The target is an AB hydrolase-1 domain-containing protein from Alphaproteobacteria.

Target sequence: MVELPAMGFSATTGAYGFGFRETNDDLAVFLRAVAGEGSIFAFSCAASLAALDIAARMPELASHLALMQAGGTEAFAIWKAGRDPKGILARPVFGQFVMARMAPKRMPQWYGLSVGRKEQLPRFCACAERSFEHGAMWSLASAYQIYMAARDELPRPAQPILSIWGAADRSHPAGNSHSLARLYEDVQTVTFDDLGHTPELEAPDLVLAAIRDFVGKP

Starting minibinder: SDKLRRPVIYFNSGQGFFAPLRSEPDLSSDEIVDDYQREFADFFGVDLSFFSELGRDAARQMLDRLR

Backbone model:
């Protein structure tokens, strides 16, 4: 009966047992089943922490990491403080209620901070409105609580790492764009000046091209 | 060619989106995304309506470029 947390889905009230590492163990089981070994992990934001943990502990699963809008745990702590300065979303169950109730009103504000190419705002808002009708924001609060919990910096996985950063993302201080490269040796960085918090959603062709270039290097 | 034969696994937990970006000769890009999202939904016990149209469109565009 333990429900899997977090990833925009029914991460529910089995909350006693679900921690960061346990969640990543379940995700790793799924990834191995559907993609086998040696996949390229193109994980974004909070999911990048799962990529780092899984790739370090089960290195056979990933050949490369292409992390979008990713930082170390200190960079995410700064980001978290900006998003939830009173720690309301971190409160179990209460944070889920607050997210579910307030998200329809707050998501246009979030996309105003997070979207770089402003002509895309109506499309992003319309997609979010449909997601709210299906309860996605309860699961988002659960993912936030699991992945954004305070922790020590994760060890560097052995795989090559690409950091893709949208520099028009106003939800991060500018210095967070270098977080992974400060934390780990041999991080390749690609920055897109006009893309925001989800560069892969704003310009998937540019992000794929960056991944192809990264993986094709000798 | 060889460098992207392995699937690119795109994951965005904030949008509830997952898509292995692997070319399949007998499937369209939309069918590939549909199949993997159903496997994700079945494994984690979620409704397919949680998946973002934005993420789906991004995955389709990336798959079209891989064909």
């Amino acid at each position: 009966m333990v429900e899997l947390p977090a990833m925009g889905f029914s991460a529910t009230t089995g909350a006693y047992g679900f921690g960061f590492r346990e969640t990543n163990d379940d995700l790793a089981v799924f990834l191995r089943a559907v993609a086998g070994e040696g996949s390229i992990f193109a994980f974004s934001c909070a999911a990048s922490l799962a990529a780092l943990d899984i790739a370090a502990r089960m290195p056979e699963l990933a050949s490369h990491l292409a992390l979008m809008q990713a930082g170390g745990t200190e960079a995410f702590a700064i980001w978290k403080a900006g998003r939830d300065p009173k720690g309301i979303l971190a409160r179990p169950v209460f944070g889920q209620f607050v997210m579910a109730r307030m998200a329809p009103k707050r998501m246009p504000q979030w996309y105003g901070l997070s979207v770089g190419r402003k002509e895309q705002l109506p499309r992003f808002c319309a997609c979010a409105e449909r997601s709210f009708e299906h309860g996605a924001m309860w699961s988002l609060a659960s993912a936030y609580q699991i992945y954004m919990a305070a922790r020590d910096e994760l060890p560097r996985p052995a795989q090559p790492i690409l950091s893709i950063w949208g520099a028009a993302d106003r939800s991060h201080p500018a210095g967070n764009s270098h977080s992974l490269a400060r934390l780990y040796e041999d991080v390749q960085t690609v920055t897109f000046d006009d893309l925001g918090h989800t560069p892969e959603l704003e310009a998937p062709d540019l992000v794929l091209a960056a991944i192809r270039d990264f993986v094709g290097k000798p | 060619s060889d460098k992207l034969r392995r699937p690119v696994i795109y994951f965005n937990s904030g949008q509830g989106f997952f898509a292995p970006l692997r070319s399949e000769p007998d499937l369209s890009s939309d069918e590939i995304v549909d199949d993997y999202q159903r496997e994700f939904a079945d494994f984690f016990g979620v409704d397919l309506s949680f998946f973002s149209e934005l993420g789906r469109d991004a995955a389709r565009q990336m798959l079209d470029r891989l064909r």

All structures here were modelled, so every effect on binding is a prediction rather than a measurement.

## Step 1: F11L/F18I

F11L/F18I left predicted binding unchanged and was not kept. On the binder's first strand, L11 preserved the phenylalanine's packing against target L27, F43 and A47 and its backbone hydrogen bonds. On the second strand, I18 lost target F30, L31 and V34, suggesting that those contacts were dispensable here.

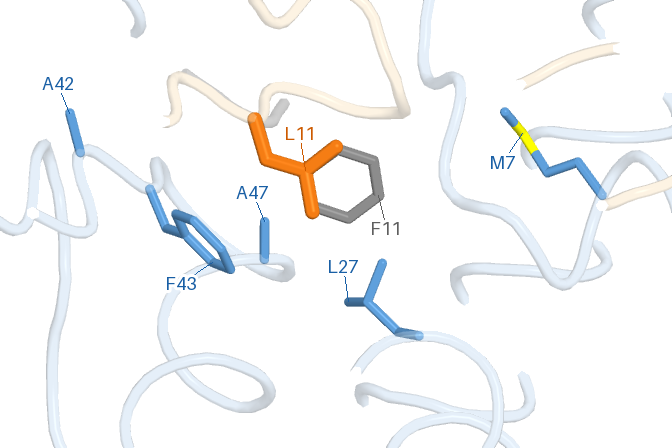
F11L beside target L27, F43 and A47, with the old side chain gray, the new one orange and target residues blue. Only one of the repeated predictions is pictured each time, with dashes for its possible hydrogen bonds; the text follows the consensus of the predictions, so the two can differ.

## Step 2: V46A

With V46A, computed binding held level. This binder loop valine had only grazed target F9 and S10, so alanine had little to lose. Valine stayed.

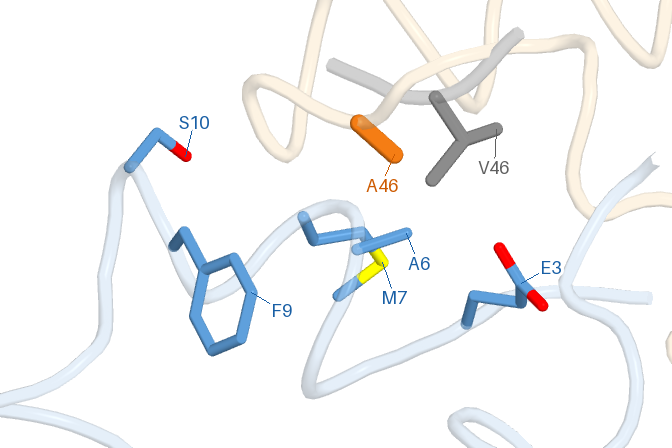
V46A near target F9 and S10.

## Step 3: F11K/F44W

F11K/F44W made no appreciable difference to predicted binding and was dropped. K11 kept the backbone hydrogen bonds to target A42 and S44 but lost L27 and A47. In the binder's first helix, W44 exchanged target F9 for P5 and D26. The pose shifted and binder R65 gained a salt bridge to target D205, so gains may have offset losses.

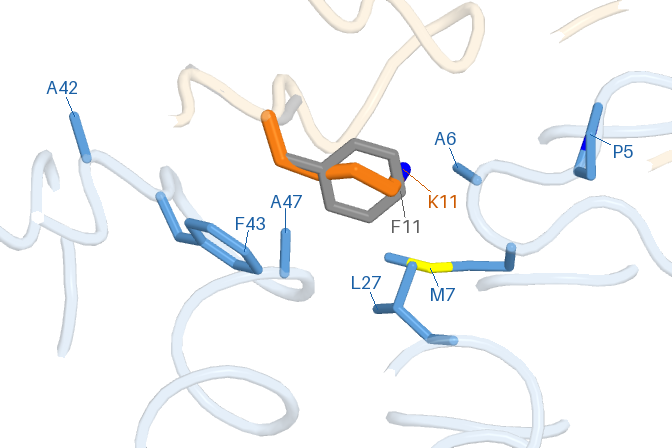
F11K with target L27, A42, F43 and A47.

## Step 4: Y10F/E39R

Y10F/E39R improved predicted binding greatly and became the best design so far. On the first strand, Y10 had packed against target M68 and E200 and hydrogen-bonded to E200. Phenylalanine gave up that bond but added A42, V207 and I211, a nonpolar patch that plausibly prefers a ring without a hydroxyl.

In the first helix, E39 had scarcely reached the target, whereas R39 lay against target V34 and hydrogen-bonded to the backbone of A33, something arginine's donor groups allow. Neither mutation was tested alone, so the credit cannot be divided.

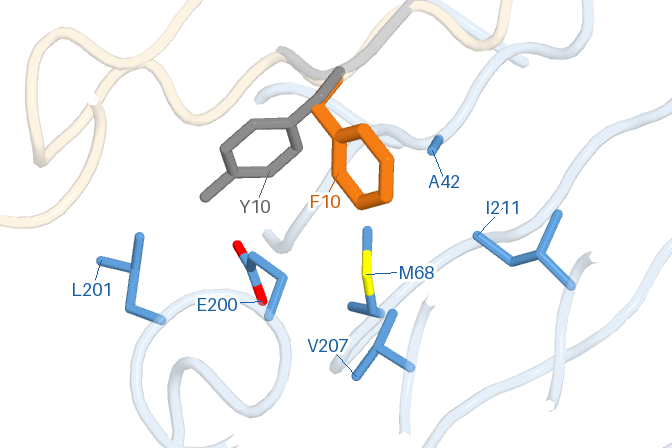
Y10F among target A42, M68, E200, V207 and I211.

## Step 5: L54F

Computed binding fell sharply with L54F, which was rejected. In the binder's second helix, phenylalanine retained leucine's contacts with target R123, F124 and C127 and added L201, while binder F44 lost target M7. These changes hardly explain the drop, though the ring may have been too bulky for the site.

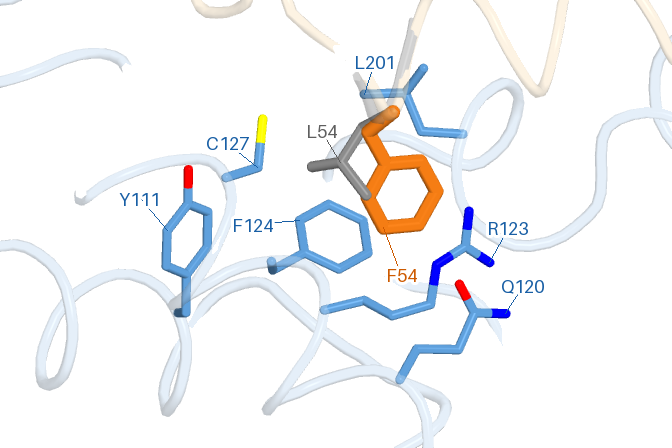
L54F against target R123, F124, C127 and L201.

## Step 6: F44M/M62W

The modelled interface deteriorated badly with F44M/M62W, and both were discarded. M44 kept target L27 and gained D26, but lost the ring's packing with P5, M7 and F30. In the second helix, W62 added target A42, V207 and I211 to methionine's P204 and L208, while binder F10 lost V207. Lost aromatic packing or crowding of F10 could have been responsible.

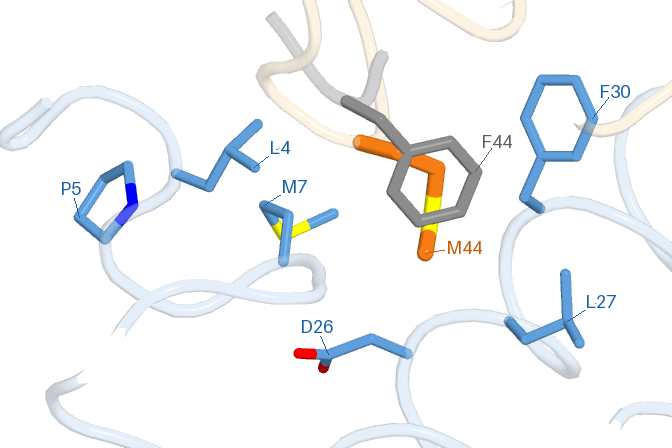
F44M near target P5, M7, D26, L27 and F30.

## Step 7: K3V

K3V had no real effect on predicted binding and was not adopted. Near the binder's N-terminus, valine rested against target R212, which lysine had only brushed. This peripheral contact apparently mattered little.

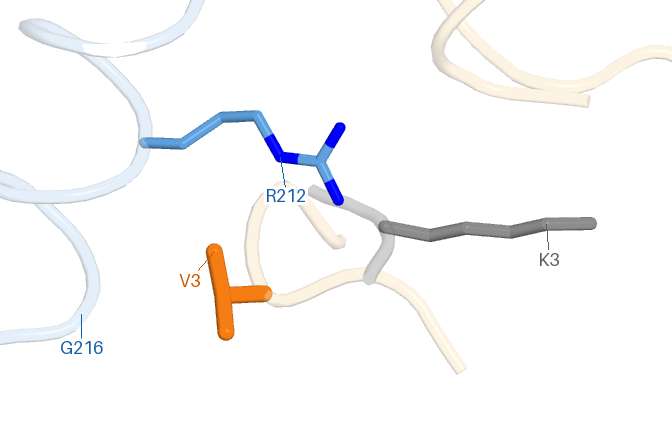
K3V near target R212, with the old binder laid onto the new pose.

## Step 8: K3W/F50M

Predicted binding was again unchanged with K3W/F50M, so neither was retained. W3 covered target R212 and V215, while binder L4 lost R212. In the loop between the binder's helices, M50 abandoned target F9 and S139 and only skimmed V2 and E3. Either these contacts were minor or the changes cancelled.

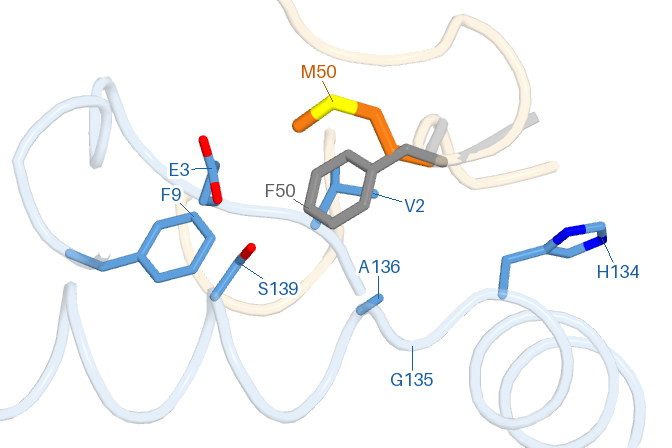
F50M with target V2, E3, F9 and S139.

## Step 9: S13P

S13P was predicted to strengthen binding and joined the best design so far. Just after the first strand, serine had touched target F9, whereas proline packed against A47. Binder N12 traded its hydrogen bond to target S44 for packing. Proline restricts the backbone and may have steadied this loop while offering a nonpolar surface to the alanine.

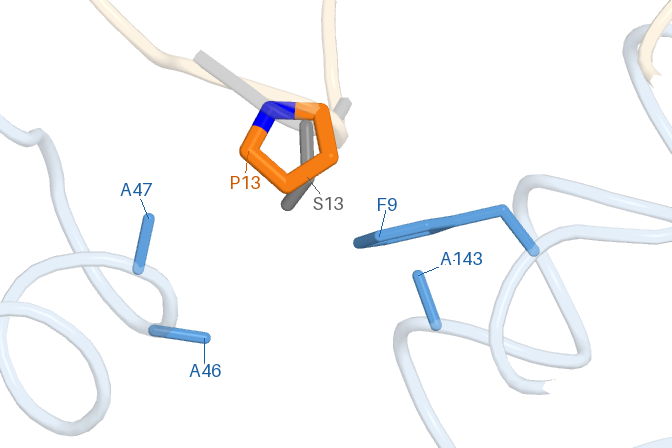
S13P near target F9 and A47.

## Step 10: A19I

Computed binding went up with A19I, which was carried forward. Neither residue at this second-strand position made a lasting target contact, although binder L21 gained target L208 and binder V46 gained target S10. The benefit was probably indirect, as β-branched isoleucine suits a strand better than alanine does.

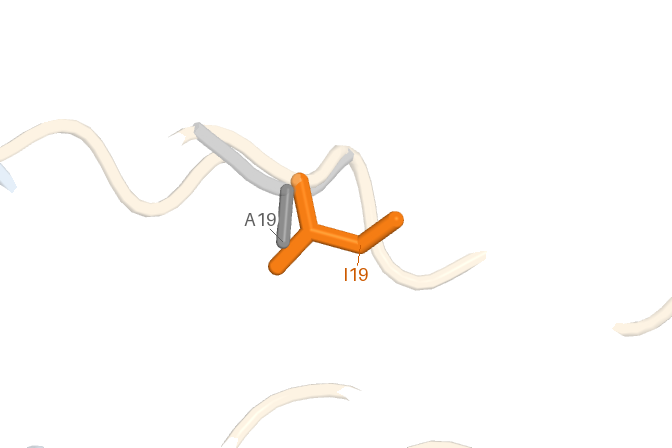
A19I, with no target residue close enough to be drawn.

## Step 11: F17R/A58G

F17R/A58G reduced predicted binding severely and was set aside. On the second strand, F17 had packed against target E200 and L201; arginine kept only L201 and formed no salt bridge with the glutamate. In the second helix, G58 lost target P204 and most of its contact with L201. Thinner nonpolar cover around L201 or glycine's destabilizing effect on helices could explain the result.

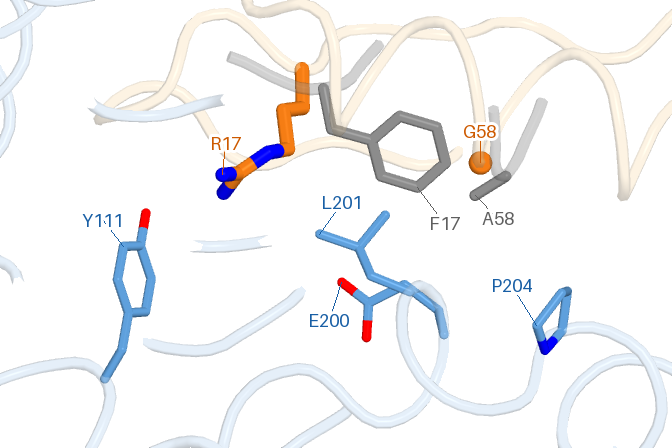
F17R and A58G around target E200, L201 and P204.

## Step 12: S49F

S49F was predicted to weaken binding, so serine remained. From the loop between the helices, S49 had packed against target H134 and hydrogen-bonded to its backbone. Phenylalanine lost the bond and made only glancing contact, while binder F11, P13 and F40 lost target F9. A small polar side chain seemed the better fit.

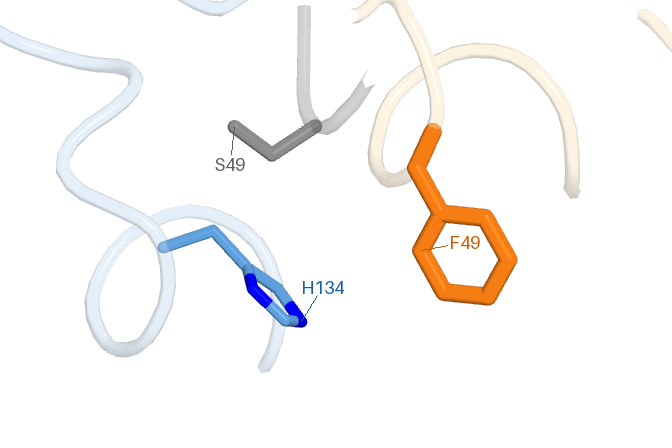
S49F beside target H134.

## Step 13: D2E

D2E left computed binding where it was and was not kept. At the binder's tip, aspartate had grazed target R212, and E2 gained a backbone hydrogen bond to it. A bond from a presumably mobile terminus may be worth little.

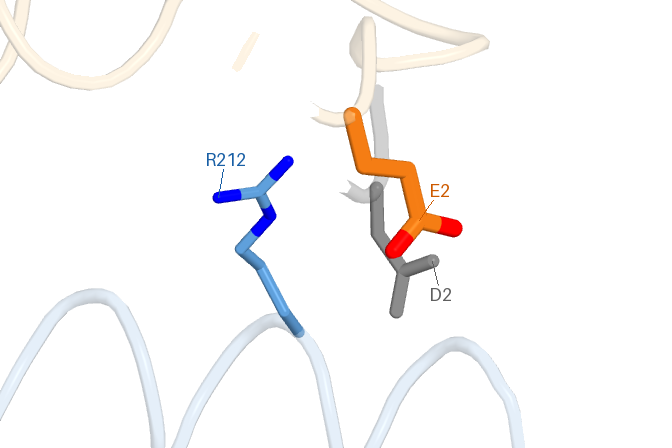
D2E near target R212.

## Step 14: R22P

With R22P, the modelled interface deteriorated markedly, and arginine was retained. From the loop after the second strand, R22 had hydrogen-bonded to the backbone of target A35. Proline cannot donate such a bond and made no stable contact. It may also have distorted the loop, since binder R6 and V8 lost target G38 and I211, respectively.

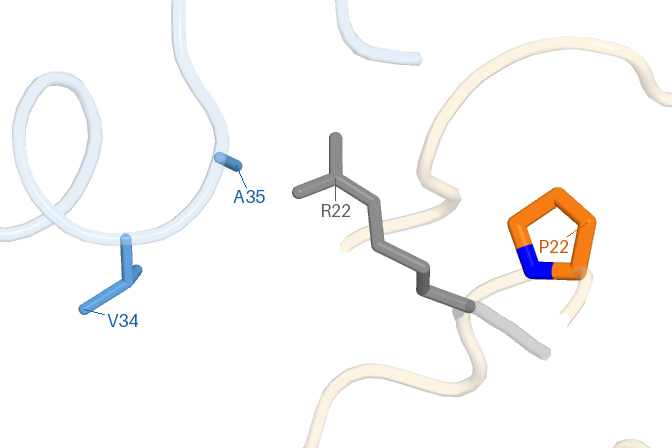
R22P near target V34 and A35.

## Step 15: D47E

Predicted binding dropped steeply with D47E, which was rejected. Neither acid made a persistent target contact from this binder loop, so direct contacts do not explain the loss. Aspartate may have helped shape the loop; elsewhere, binder Q15, L21 and F40 lost target T198, L208 and F9, respectively.

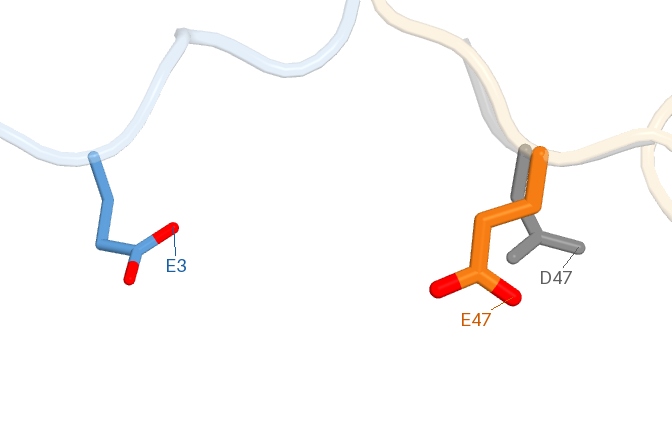
D47E with target E3.

## Step 16: F43H/R65K

F43H/R65K neither raised nor lowered computed binding and was not adopted. In the binder's first helix, H43 kept target F30, lost V29 and replaced packing against D26 with a hydrogen bond. At the end of the second helix, K65 lost arginine's salt bridge to target D205. The new bond may have compensated, or both sites may be tolerant.

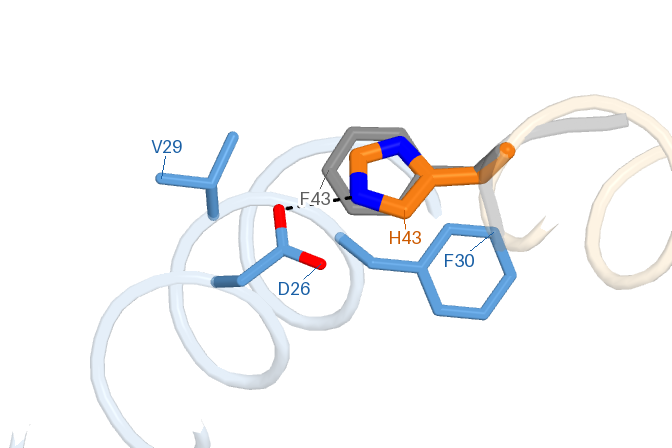
Binder F43H beside target D26, V29 and F30.

## Step 17: F50Y

Predicted binding stayed the same with F50Y, and phenylalanine was kept. Tyrosine lost the packing against target S139 and only brushed A136. Together with the earlier methionine variant, this suggested a permissive loop position.

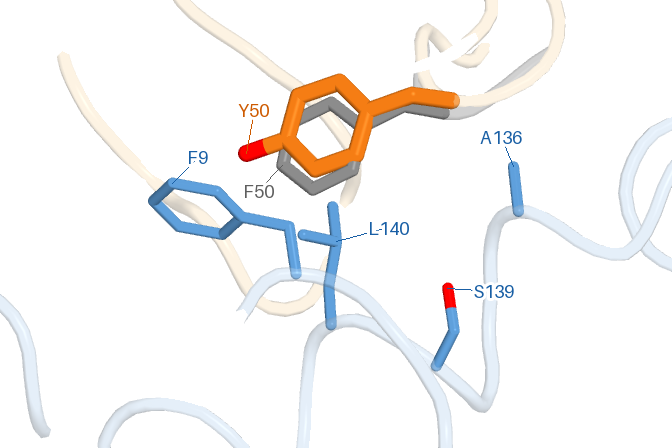
F50Y near target A136 and S139.

## The resulting design

The best design overall carried Y10F/E39R/S13P/A19I. Its predicted binding was greatly improved over the start, and its interface was modelled with confidence.

Final sequence: SDKLRRPVIFFNPGQGFFIPLRSEPDLSSDEIVDDYQRRFADFFGVDLSFFSELGRDAARQMLDRLR

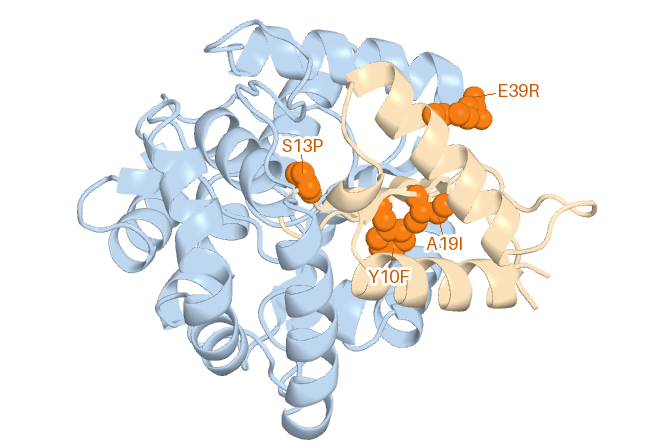
The final complex, with the target pale blue, the binder pale orange and side chains that differ from the start as orange spheres.

## What the predictions favor

The predictions favored a binder strand paired with the target's, through backbone hydrogen bonds from binder P7, I9 and F11 to target I40, A42 and S44. Nonpolar side chains lined this core: binder I9 against target L31, F41 and F43, and binder F10, introduced together with R39, against target M68, V207 and I211. Proline at binder position 13 and isoleucine at 19 each helped, probably in part by supporting the fold.

Around the core, the best design placed binder F40 and F44 on target F30, and binder F17 and A58 on target L201. Its second helix used moderately sized hydrophobic residues, L54 near target F124 and M62 near target L208. At the rim, the models favored hydrogen-bond donors to the target backbone, with binder R22 reaching A35 and binder S49 reaching H134.

The binder mutations to avoid on these predictions were L54F, S49F, R22P and D47E, along with the pairs F44M/M62W and F17R/A58G. Binder positions 2, 3, 46 and 50 tolerated the changes tried, as did 11, 18, 43 and 65 within paired mutations, but none offered a predicted gain.